# Redesigning a minibinder for a Planktophila haem-degrading protein

Our target was a haem-degrading protein from Planktophila.

Target sequence: MDLVETGGYSSAELIAEAQSLVLDSLSLTDAVRIGEATADLAAHKKLPVSIEVRLGSWTVYHISLEGSSDGHDSWISRKWAVVNHSQNSSLLELVKCEELGLSWYEANKLPEDAYAANGGAVPLHVKNQGMTATLIVSGLAGPDDHRLAVAGIRAFKTGEGLQE

Starting binder sequence: RDRRDRRDRDRDRDRRDRDRGRGGFGFDNESPLDHWNPEQKEQYEAFKKAYLEILPFVRKIMDKLSPEQRKIVSDTFHRPVQLFFERLNQ

Backbone model:
């Protein structure tokens, strides 16, 4: 198992993480705020990333931070495609396959030029509605893109918490 | 001077701009278990340990399967984990 690409995660960890990220609701304003929270974290650390939020297939937030590149758009679209296909994070899909010694692309019969089973795209699940959106980060190693996305969602949840 | 040469910088970044597992930055990592009580964490760790111990045997079986059969196993092998955590969050 490639620890650099998987970040040392097991699928069990990523599944548990995903359950902790489920939202009570998600408006267009919320989706944009998740993108902004993620960008604020990245900007504070001066990370050279591009960040995008899609409602279904509709891009509702995109920012390209200093040091990012136009190649990030390809990575964003291909990571989104994995999440759209599986309803799991792109890191979880990679880790599931790595744990079993599979190629994600062979197992799904899907091409690498349209899909990227690499960390950085995280579904936004809403209670009783399933996946309604995707947060995508590109520009770092896959596990770090994933961690940034998760941190952005958690920052949003903290700011929107019932007691806050 | 070199920061104004956008085309050359973009080409260099494209060669290095990979979302592969080549990260060198550390981000503040919260455990995915931070919202669980101690009993839930113990159950998760026991389940994770058993899960990881089974994987080498599953991999040997997978080597004997067709791509279609491997997909079926991949799709179903993680389902008990998902159901377990869904019930913990009710």
């Amino acid at each position: 198992m490639d620890l650099v690409e998987t970040g040392g995660y097991s699928s069990a960890e990523l599944i548990a993480e995903a359950q902790s990220l489920v939202l009570d609701s998600l408006s267009l304003t919320d989706a944009v705020r998740i993108g902004e929270a993620t960008a604020d974290l990245a900007a504070h650390k001066k990370l050279p990333v591009s960040i995008e939020v899609r409602l279904g297939s509709w891009t509702v937030y995109h920012i390209s931070l200093e040091g990012s590149s136009d190649g990030h758009d390809s990575w964003i679209s291909r990571k989104w495609a994995v999440v759209n296909h599986s309803q799991n994070s792109s890191l979880l899909e990679l880790v599931k396959c790595e744990e079993l010694g599979l190629s994600w692309y062979e197992a799904n019969k899907l091409p690498e030029d349209a899909y990227a089973a690499n960390g950085g795209a995280v579904p936004l699940h809403v209670k009783n509605q399933g996946m309604t959106a995707t947060l995508i980060v590109s520009g770092l190693a896959g596990p770090d893109d994933h961690r940034l996305a998760v941190a952005g969602i958690r920052a949003f949840k903290t700011g929107e918490g019932l007691q806050e | 001077r070199d920061r104004r040469d956008r085309r050359d910088r973009d080409r260099d970044r494209d060669r290095r701009d990979r979302d592969r597992g080549r990260g060198g930055f550390g981000f503040d990592n919260e455990s995915p278990l931070d919202h669980w009580n101690p009993e839930q964490k113990e159950q998760y760790e026991a389940f994770k340990k058993a899960y990881l111990e089974i994987l080498p045997f599953v991999r040997k079986i997978m080597d004997k399967l067709s791509p279609e059969q491997r997909k079926i196993v991949s799709d179903t092998f993680h389902r008990p984990v998902q159901l377990f955590f869904e019930r913990l969050n009710q």

Every structure and binding outcome here was predicted by computer, and none was measured.

## F25Y

Let's begin with F25Y, in a binder loop where Phe25 rested against the target's Leu47 and Asp144. The mutant ranked far higher than the starting design and became the current lead.

Tyr25 kept both neighbours, reached target Leu140 and made a backbone hydrogen bond to target Lys45. The pose shifted, and the binder's Gln82 and Asn89 gained hydrogen bonds to target Gln19. One added hydroxyl apparently helped by reseating the whole binder.

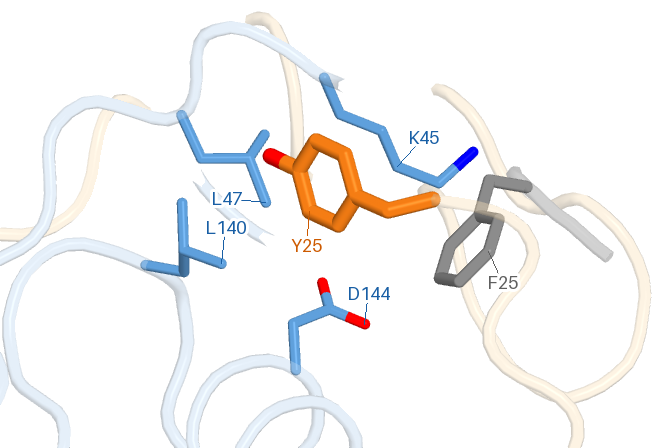
F25Y, with the old binder overlaid on the new pose: old side chain gray, new one orange, and target Lys45, Leu47, Leu140 and Asp144 blue. These views use one predicted model apiece and draw its polar contacts as dashes; the description keeps to bonds found in a majority of the models.

## P32F/L55Y

This pair enlarged two helical binder residues: Pro32, which lay against target Ala16 and Glu17, and Leu55, against target Glu99. The predicted effect was negative.

Phe32 added target Glu13, and Tyr55 hydrogen-bonded to the backbone of Glu99. But the binder moved, and its Tyr25 lost target Lys45, Leu47 and Leu140. That loss may have outweighed the local gains.

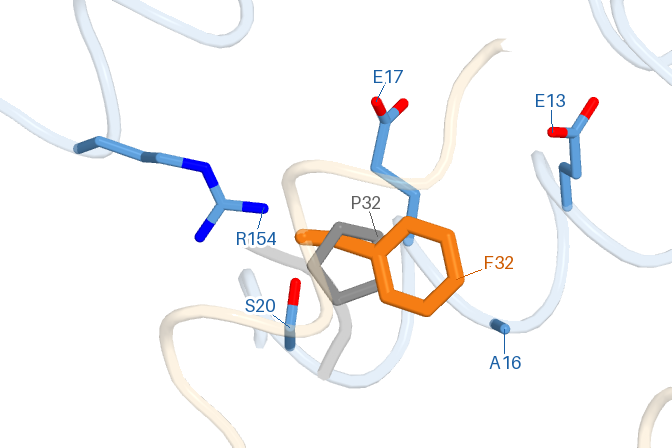
P32F beside target Glu13, Ala16, Glu17 and Ser20.

## R7L

Arg7, in the binder's first helix, had no lasting contact with the target. With leucine there, the ranking was essentially unchanged, and the current lead stayed. Leu7 reached target Trp75 in a shifted pose, so a new hydrophobic contact was not enough in itself.

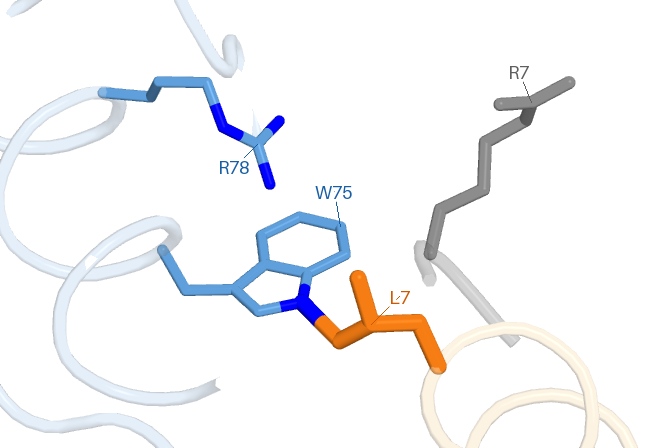
R7L near target Trp75 and Arg78, with the old binder overlaid on the new pose.

## V58L/R70M

Here two binder helices were mutated, at Val58, which grazed target Leu100, and Arg70, which leaned on target Leu102. The modelled interaction got much weaker.

Leu58 met Leu100 more fully, but Met70 held no steady contact. As the pose changed, the binder's Gln82 and Asn89 lost their bonds to target Gln19, which suggested a disturbance well beyond the mutated sites.

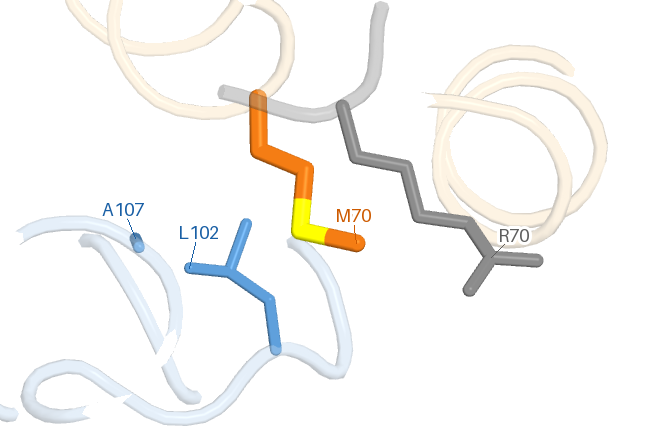
R70M beside target Leu102 and Ala107.

## P32F/Q82E

Now consider P32F with Q82E. Binder Pro32 touched target Ala16 and Glu17, while Gln82, in the fifth helix, touched target Ile15 and made a backbone hydrogen bond to Gln19. This mutant scored far above the current lead and replaced it.

Phe32 kept proline's neighbours and added target Ser20, while Glu82 kept glutamine's contacts. The broad ring may have covered the target helix better, or the new charge may have helped. Since P32F had fared poorly alongside L55Y, and neither of these mutations was tried alone, the credit belonged to the pair.

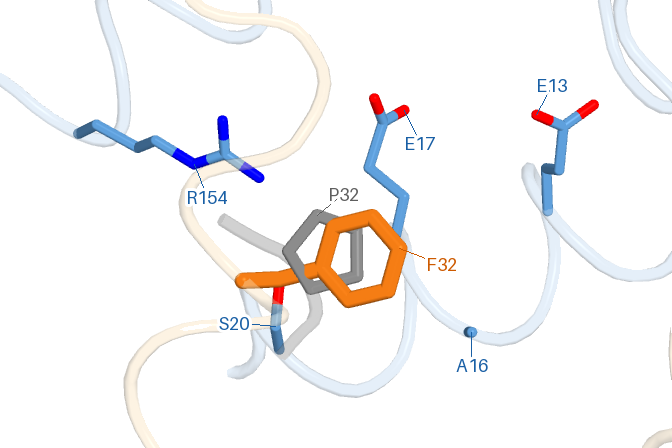
P32F with target Ala16, Glu17, Ser20 and Arg154.

## W36F/K60D

The binder's loop residue Trp36 only brushed target Ala16, and its helical Lys60 had no stable partner on the target. The double mutant ranked lower. Neither new side chain engaged the target consistently, so the contacts offered little explanation.

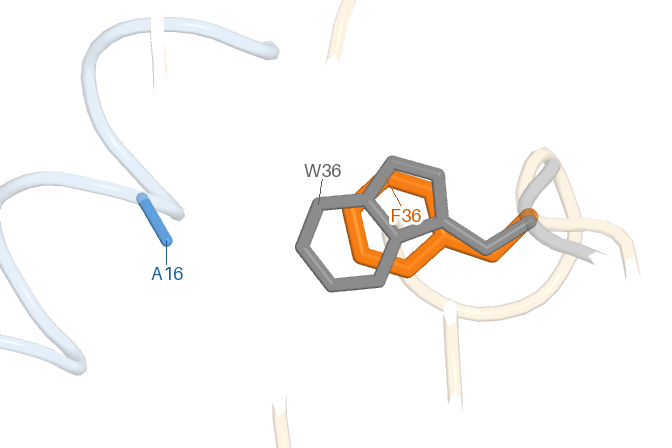
W36F near target Ala16.

## D28K/F77Y

Asp28, in a binder loop, made a backbone hydrogen bond to target Arg154, and Phe77, in the fifth helix, sat against target Leu100. Mutating both had a strongly negative predicted effect.

Lys28 lost the bond. Tyr77 stayed on Leu100, but the pose shifted and binder His78 lost its hold on target Glu99 and Leu100. A positive charge near Arg154 or a hydroxyl beside leucine could each have been unfavorable.

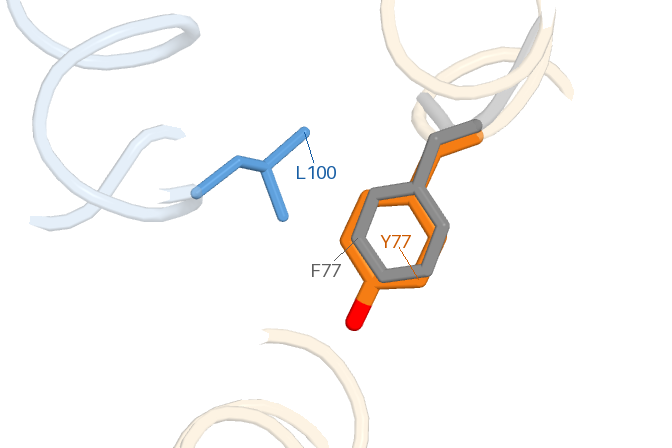
F77Y beside target Leu100.

## R22L

What about leucine for Arg22, a binder loop residue with no regular target contact? It scored below the current lead. Leu22 found no partner either, but the binder shifted, its Val58 gaining target Leu100 as its His78 lost it. The cost was presumably indirect.

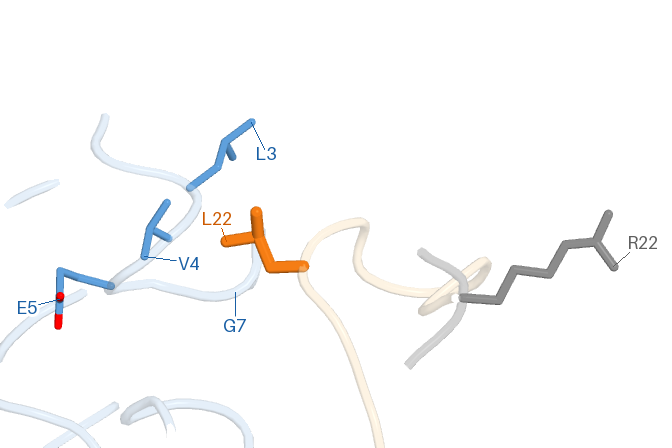
R22L near target Leu3, Val4, Glu5 and Gly7, with the old binder overlaid on the new pose.

## G23K/R70W

The binder's Gly23 skimmed target Asp144 and Arg147 from a loop, and its Arg70 lay on target Leu102. With lysine and tryptophan in their places, the modelled interaction weakened.

Lys23 only grazed Arg147. Trp70 spread over target Leu102, Glu106 and Ala107, and binder Asp75 gained a salt bridge to target Lys96, although binder Lys71 lost Ala107. These contacts did not explain the drop; perhaps the loop missed glycine's flexibility.

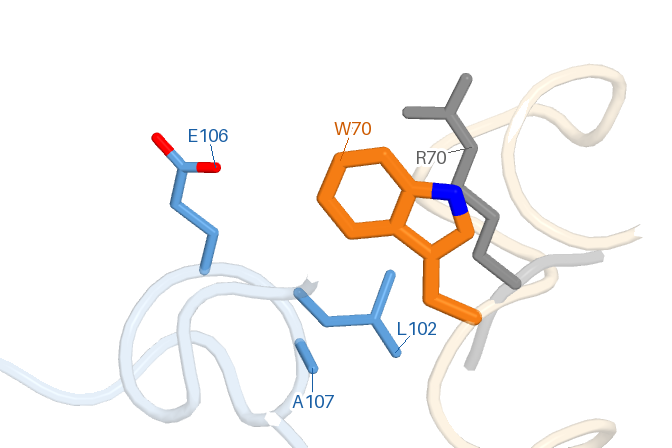
R70W with target Leu102, Glu106 and Ala107.

## D12N/F85N

Two helical binder residues became asparagine: Asp12, which touched target Leu140, and Phe85, which covered target Ala12, Ile15 and Ala16. The mutant ranked lower.

Asn12 lost contact, and Asn85 traded that nonpolar patch for a hydrogen bond to target Gln19. In the altered pose, binder Tyr51 also let go of target Glu99. A small amide was probably a poor substitute for a ring shielding hydrophobic surface, though F85N was not tested alone.

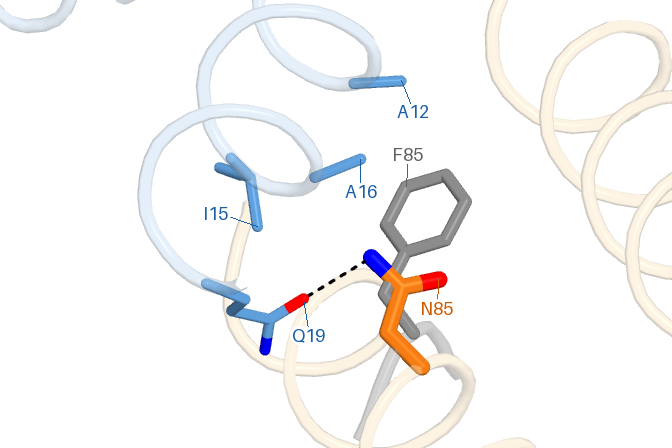
F85N with target Ala12, Ile15, Ala16 and Gln19.

## D12V

Binder Asp12, still against target Leu140, next became valine. The predicted effect was about neutral, and the mutation was not kept. Val12 touched target Val4, Glu5, Ala141 and Pro143, with a backbone hydrogen bond to Glu5, while binder Asn29 lost target Arg147. Gains and losses may have cancelled.

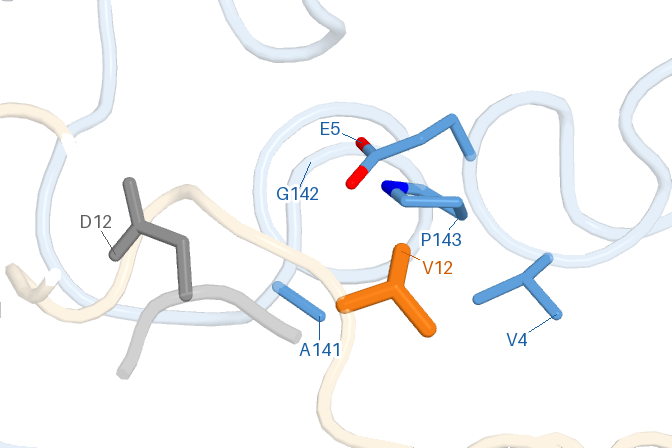
D12V near target Val4, Glu5, Ala141 and Pro143, with the old binder overlaid on the new pose.

## D28E

This mutation added one methylene to binder Asp28, the residue with a backbone hydrogen bond to target Arg154. It scored below the current lead.

Glu28 made no steady contact, the pose moved, and nearby binder residues Phe27 and Asn29 lost target Leu47 and Arg147 respectively. Because the charge was preserved, the likelier explanation was that aspartate's shorter shape suited this loop, which would also fit the D28K/F77Y result.

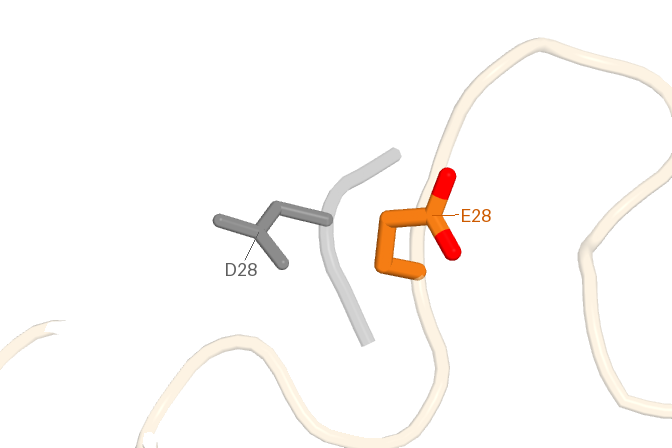
D28E, with no target residue close enough to draw.

## S31A/S74L

Two helical binder serines changed together. Ser31 hydrogen-bonded to target Arg154, and Ser74 only just reached target Cys97, Leu100 and Leu102. The modelled interaction got stronger, and this became the current lead.

Ala31 rested against Arg154 without the hydrogen bond, and Leu74 settled among target Lys96, Cys97, Leu100 and Leu102. Leucine plausibly filled a largely hydrophobic space that serine had left open, offsetting hydrogen bonds lost by binder Tyr51 and Arg59. Alanine favors helices, however, and may have contributed too.

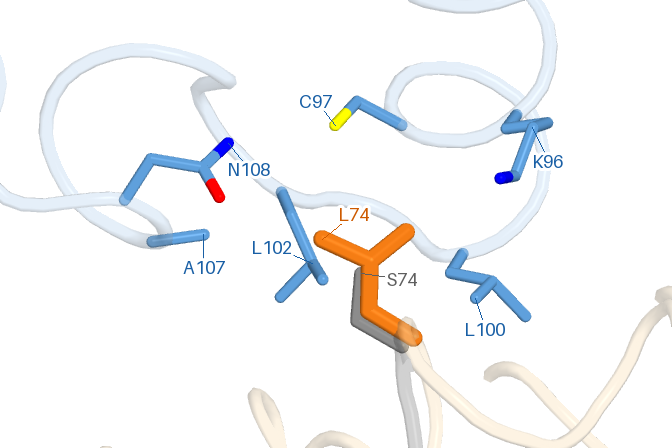
S74L among target Lys96, Cys97, Leu100 and Leu102.

## D8L

Back in the binder's first helix, Asp8 had no consistent target partner. Its leucine mutant ranked about level with the current lead, which stayed. Leu8 made no steady contact either, so the position seemed peripheral.

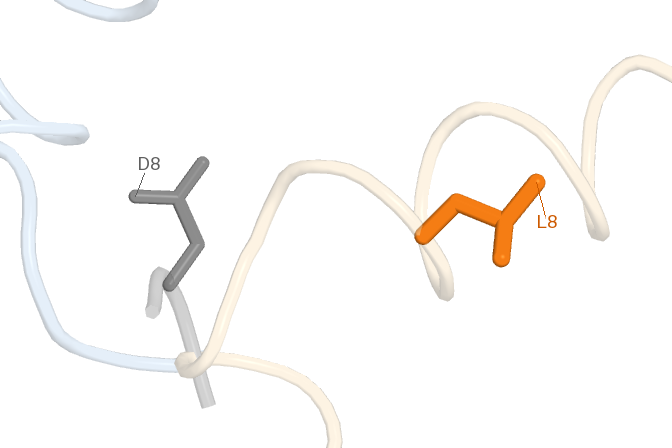
D8L, with the old binder overlaid on the new pose and no target residue near enough to draw.

## R13K/G24N

Both binder residues faced target Asp144: helical Arg13 formed a salt bridge with it, and loop residue Gly24 touched it lightly. The modelled interaction was about as strong after the mutations, and neither was carried forward. Lys13 lost the bridge while Asn24 gained hydrogen bonds to Asp144, possibly an even exchange.

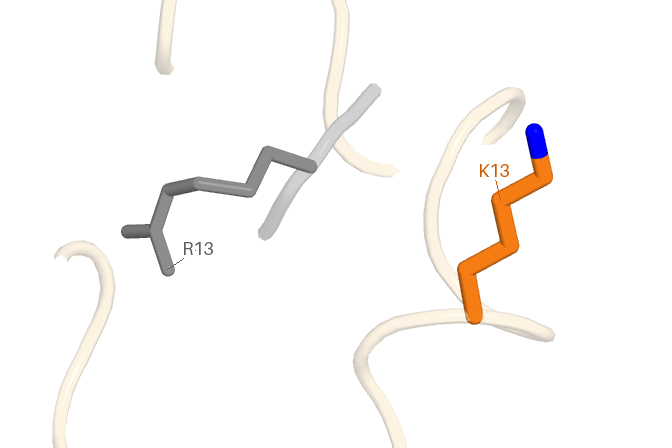
R13K, with the old binder overlaid on the new pose and no target residue within drawing range.

## E86S

Glu86, in the binder's fifth helix, made a backbone hydrogen bond to target Gln19. Serine there scored about the same and was not adopted. The bond survived a shift in pose, presumably because it did not need the glutamate side chain.

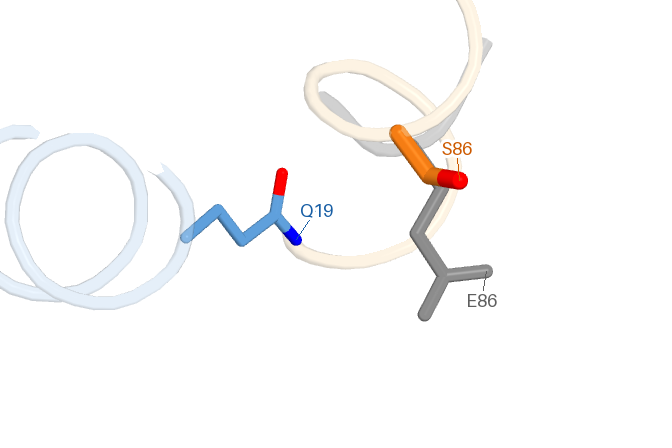
E86S beside target Gln19.

## L55N/F85Q

Polar amides replaced binder Leu55, which lay against target Glu99, and binder Phe85, which covered target Ala12, Ile15 and Ala16. The mutant ranked far lower.

The binder could not be placed reliably, so there were no new contacts to interpret. Removing hydrophobic side chains from two interface helices at once probably undermined the fit, in keeping with the earlier mutant containing F85N.

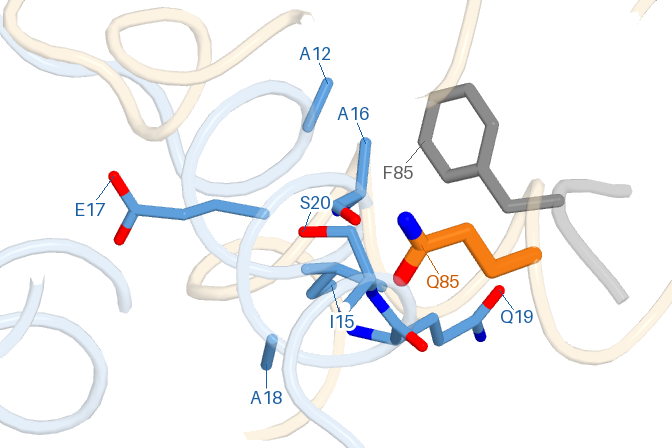
F85Q overlaid on the earlier design's pose, near target Ala12, Ile15, Ala16 and Gln19.

## F25Y/S31A/P32F/S74L/Q82E

The best design carried these mutations and ranked far higher than the start.

Final binder sequence: RDRRDRRDRDRDRDRRDRDRGRGGYGFDNEAFLDHWNPEQKEQYEAFKKAYLEILPFVRKIMDKLSPEQRKIVLDTFHRPVELFFERLNQ

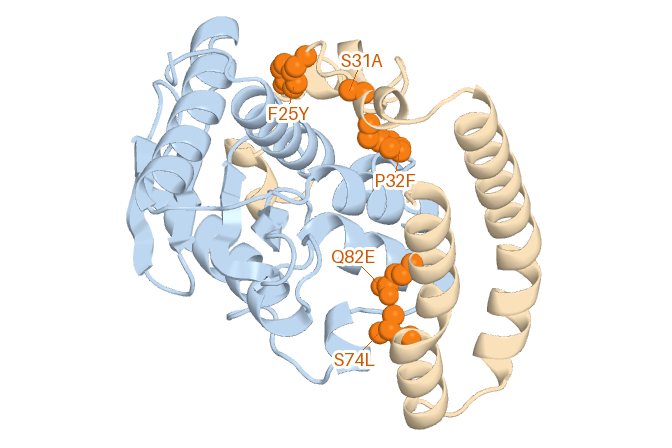
The final complex, with the target pale blue, the binder pale orange and the mutated side chains as orange spheres.

So what did this target want? The predictions favored hydrophobic cover in three places. Along the target helix bearing Ala12, Ile15 and Ala16, the binder offered aromatic Phe32, Tyr44 and Phe85, together with Val81. Around target Leu100 and Leu102, it offered nonpolar Met62, Leu74 and Phe77. Across target Leu47, Leu140 and Leu148, it laid the loop aromatics Tyr25 and Phe27. Only Tyr25 was shown to help on its own; Phe32 arrived with Glu82, and Leu74 with Ala31.

Polar contacts framed these patches in the model. Binder Lys48 paired with target Glu13, binder Tyr51 and His78 hydrogen-bonded to target Glu99, and the end of the binder's fifth helix held target Gln19.

The predictions also favored keeping the binder's short Asp28 and its Arg22. On the less direct evidence of double mutants, they argued against polar amides at binder position 85 and against replacing Leu55 or Arg70. They gave no reward for extra hydrophobic residues in the binder's first two helices, and tended to disfavor new contacts that came at the expense of the existing fit.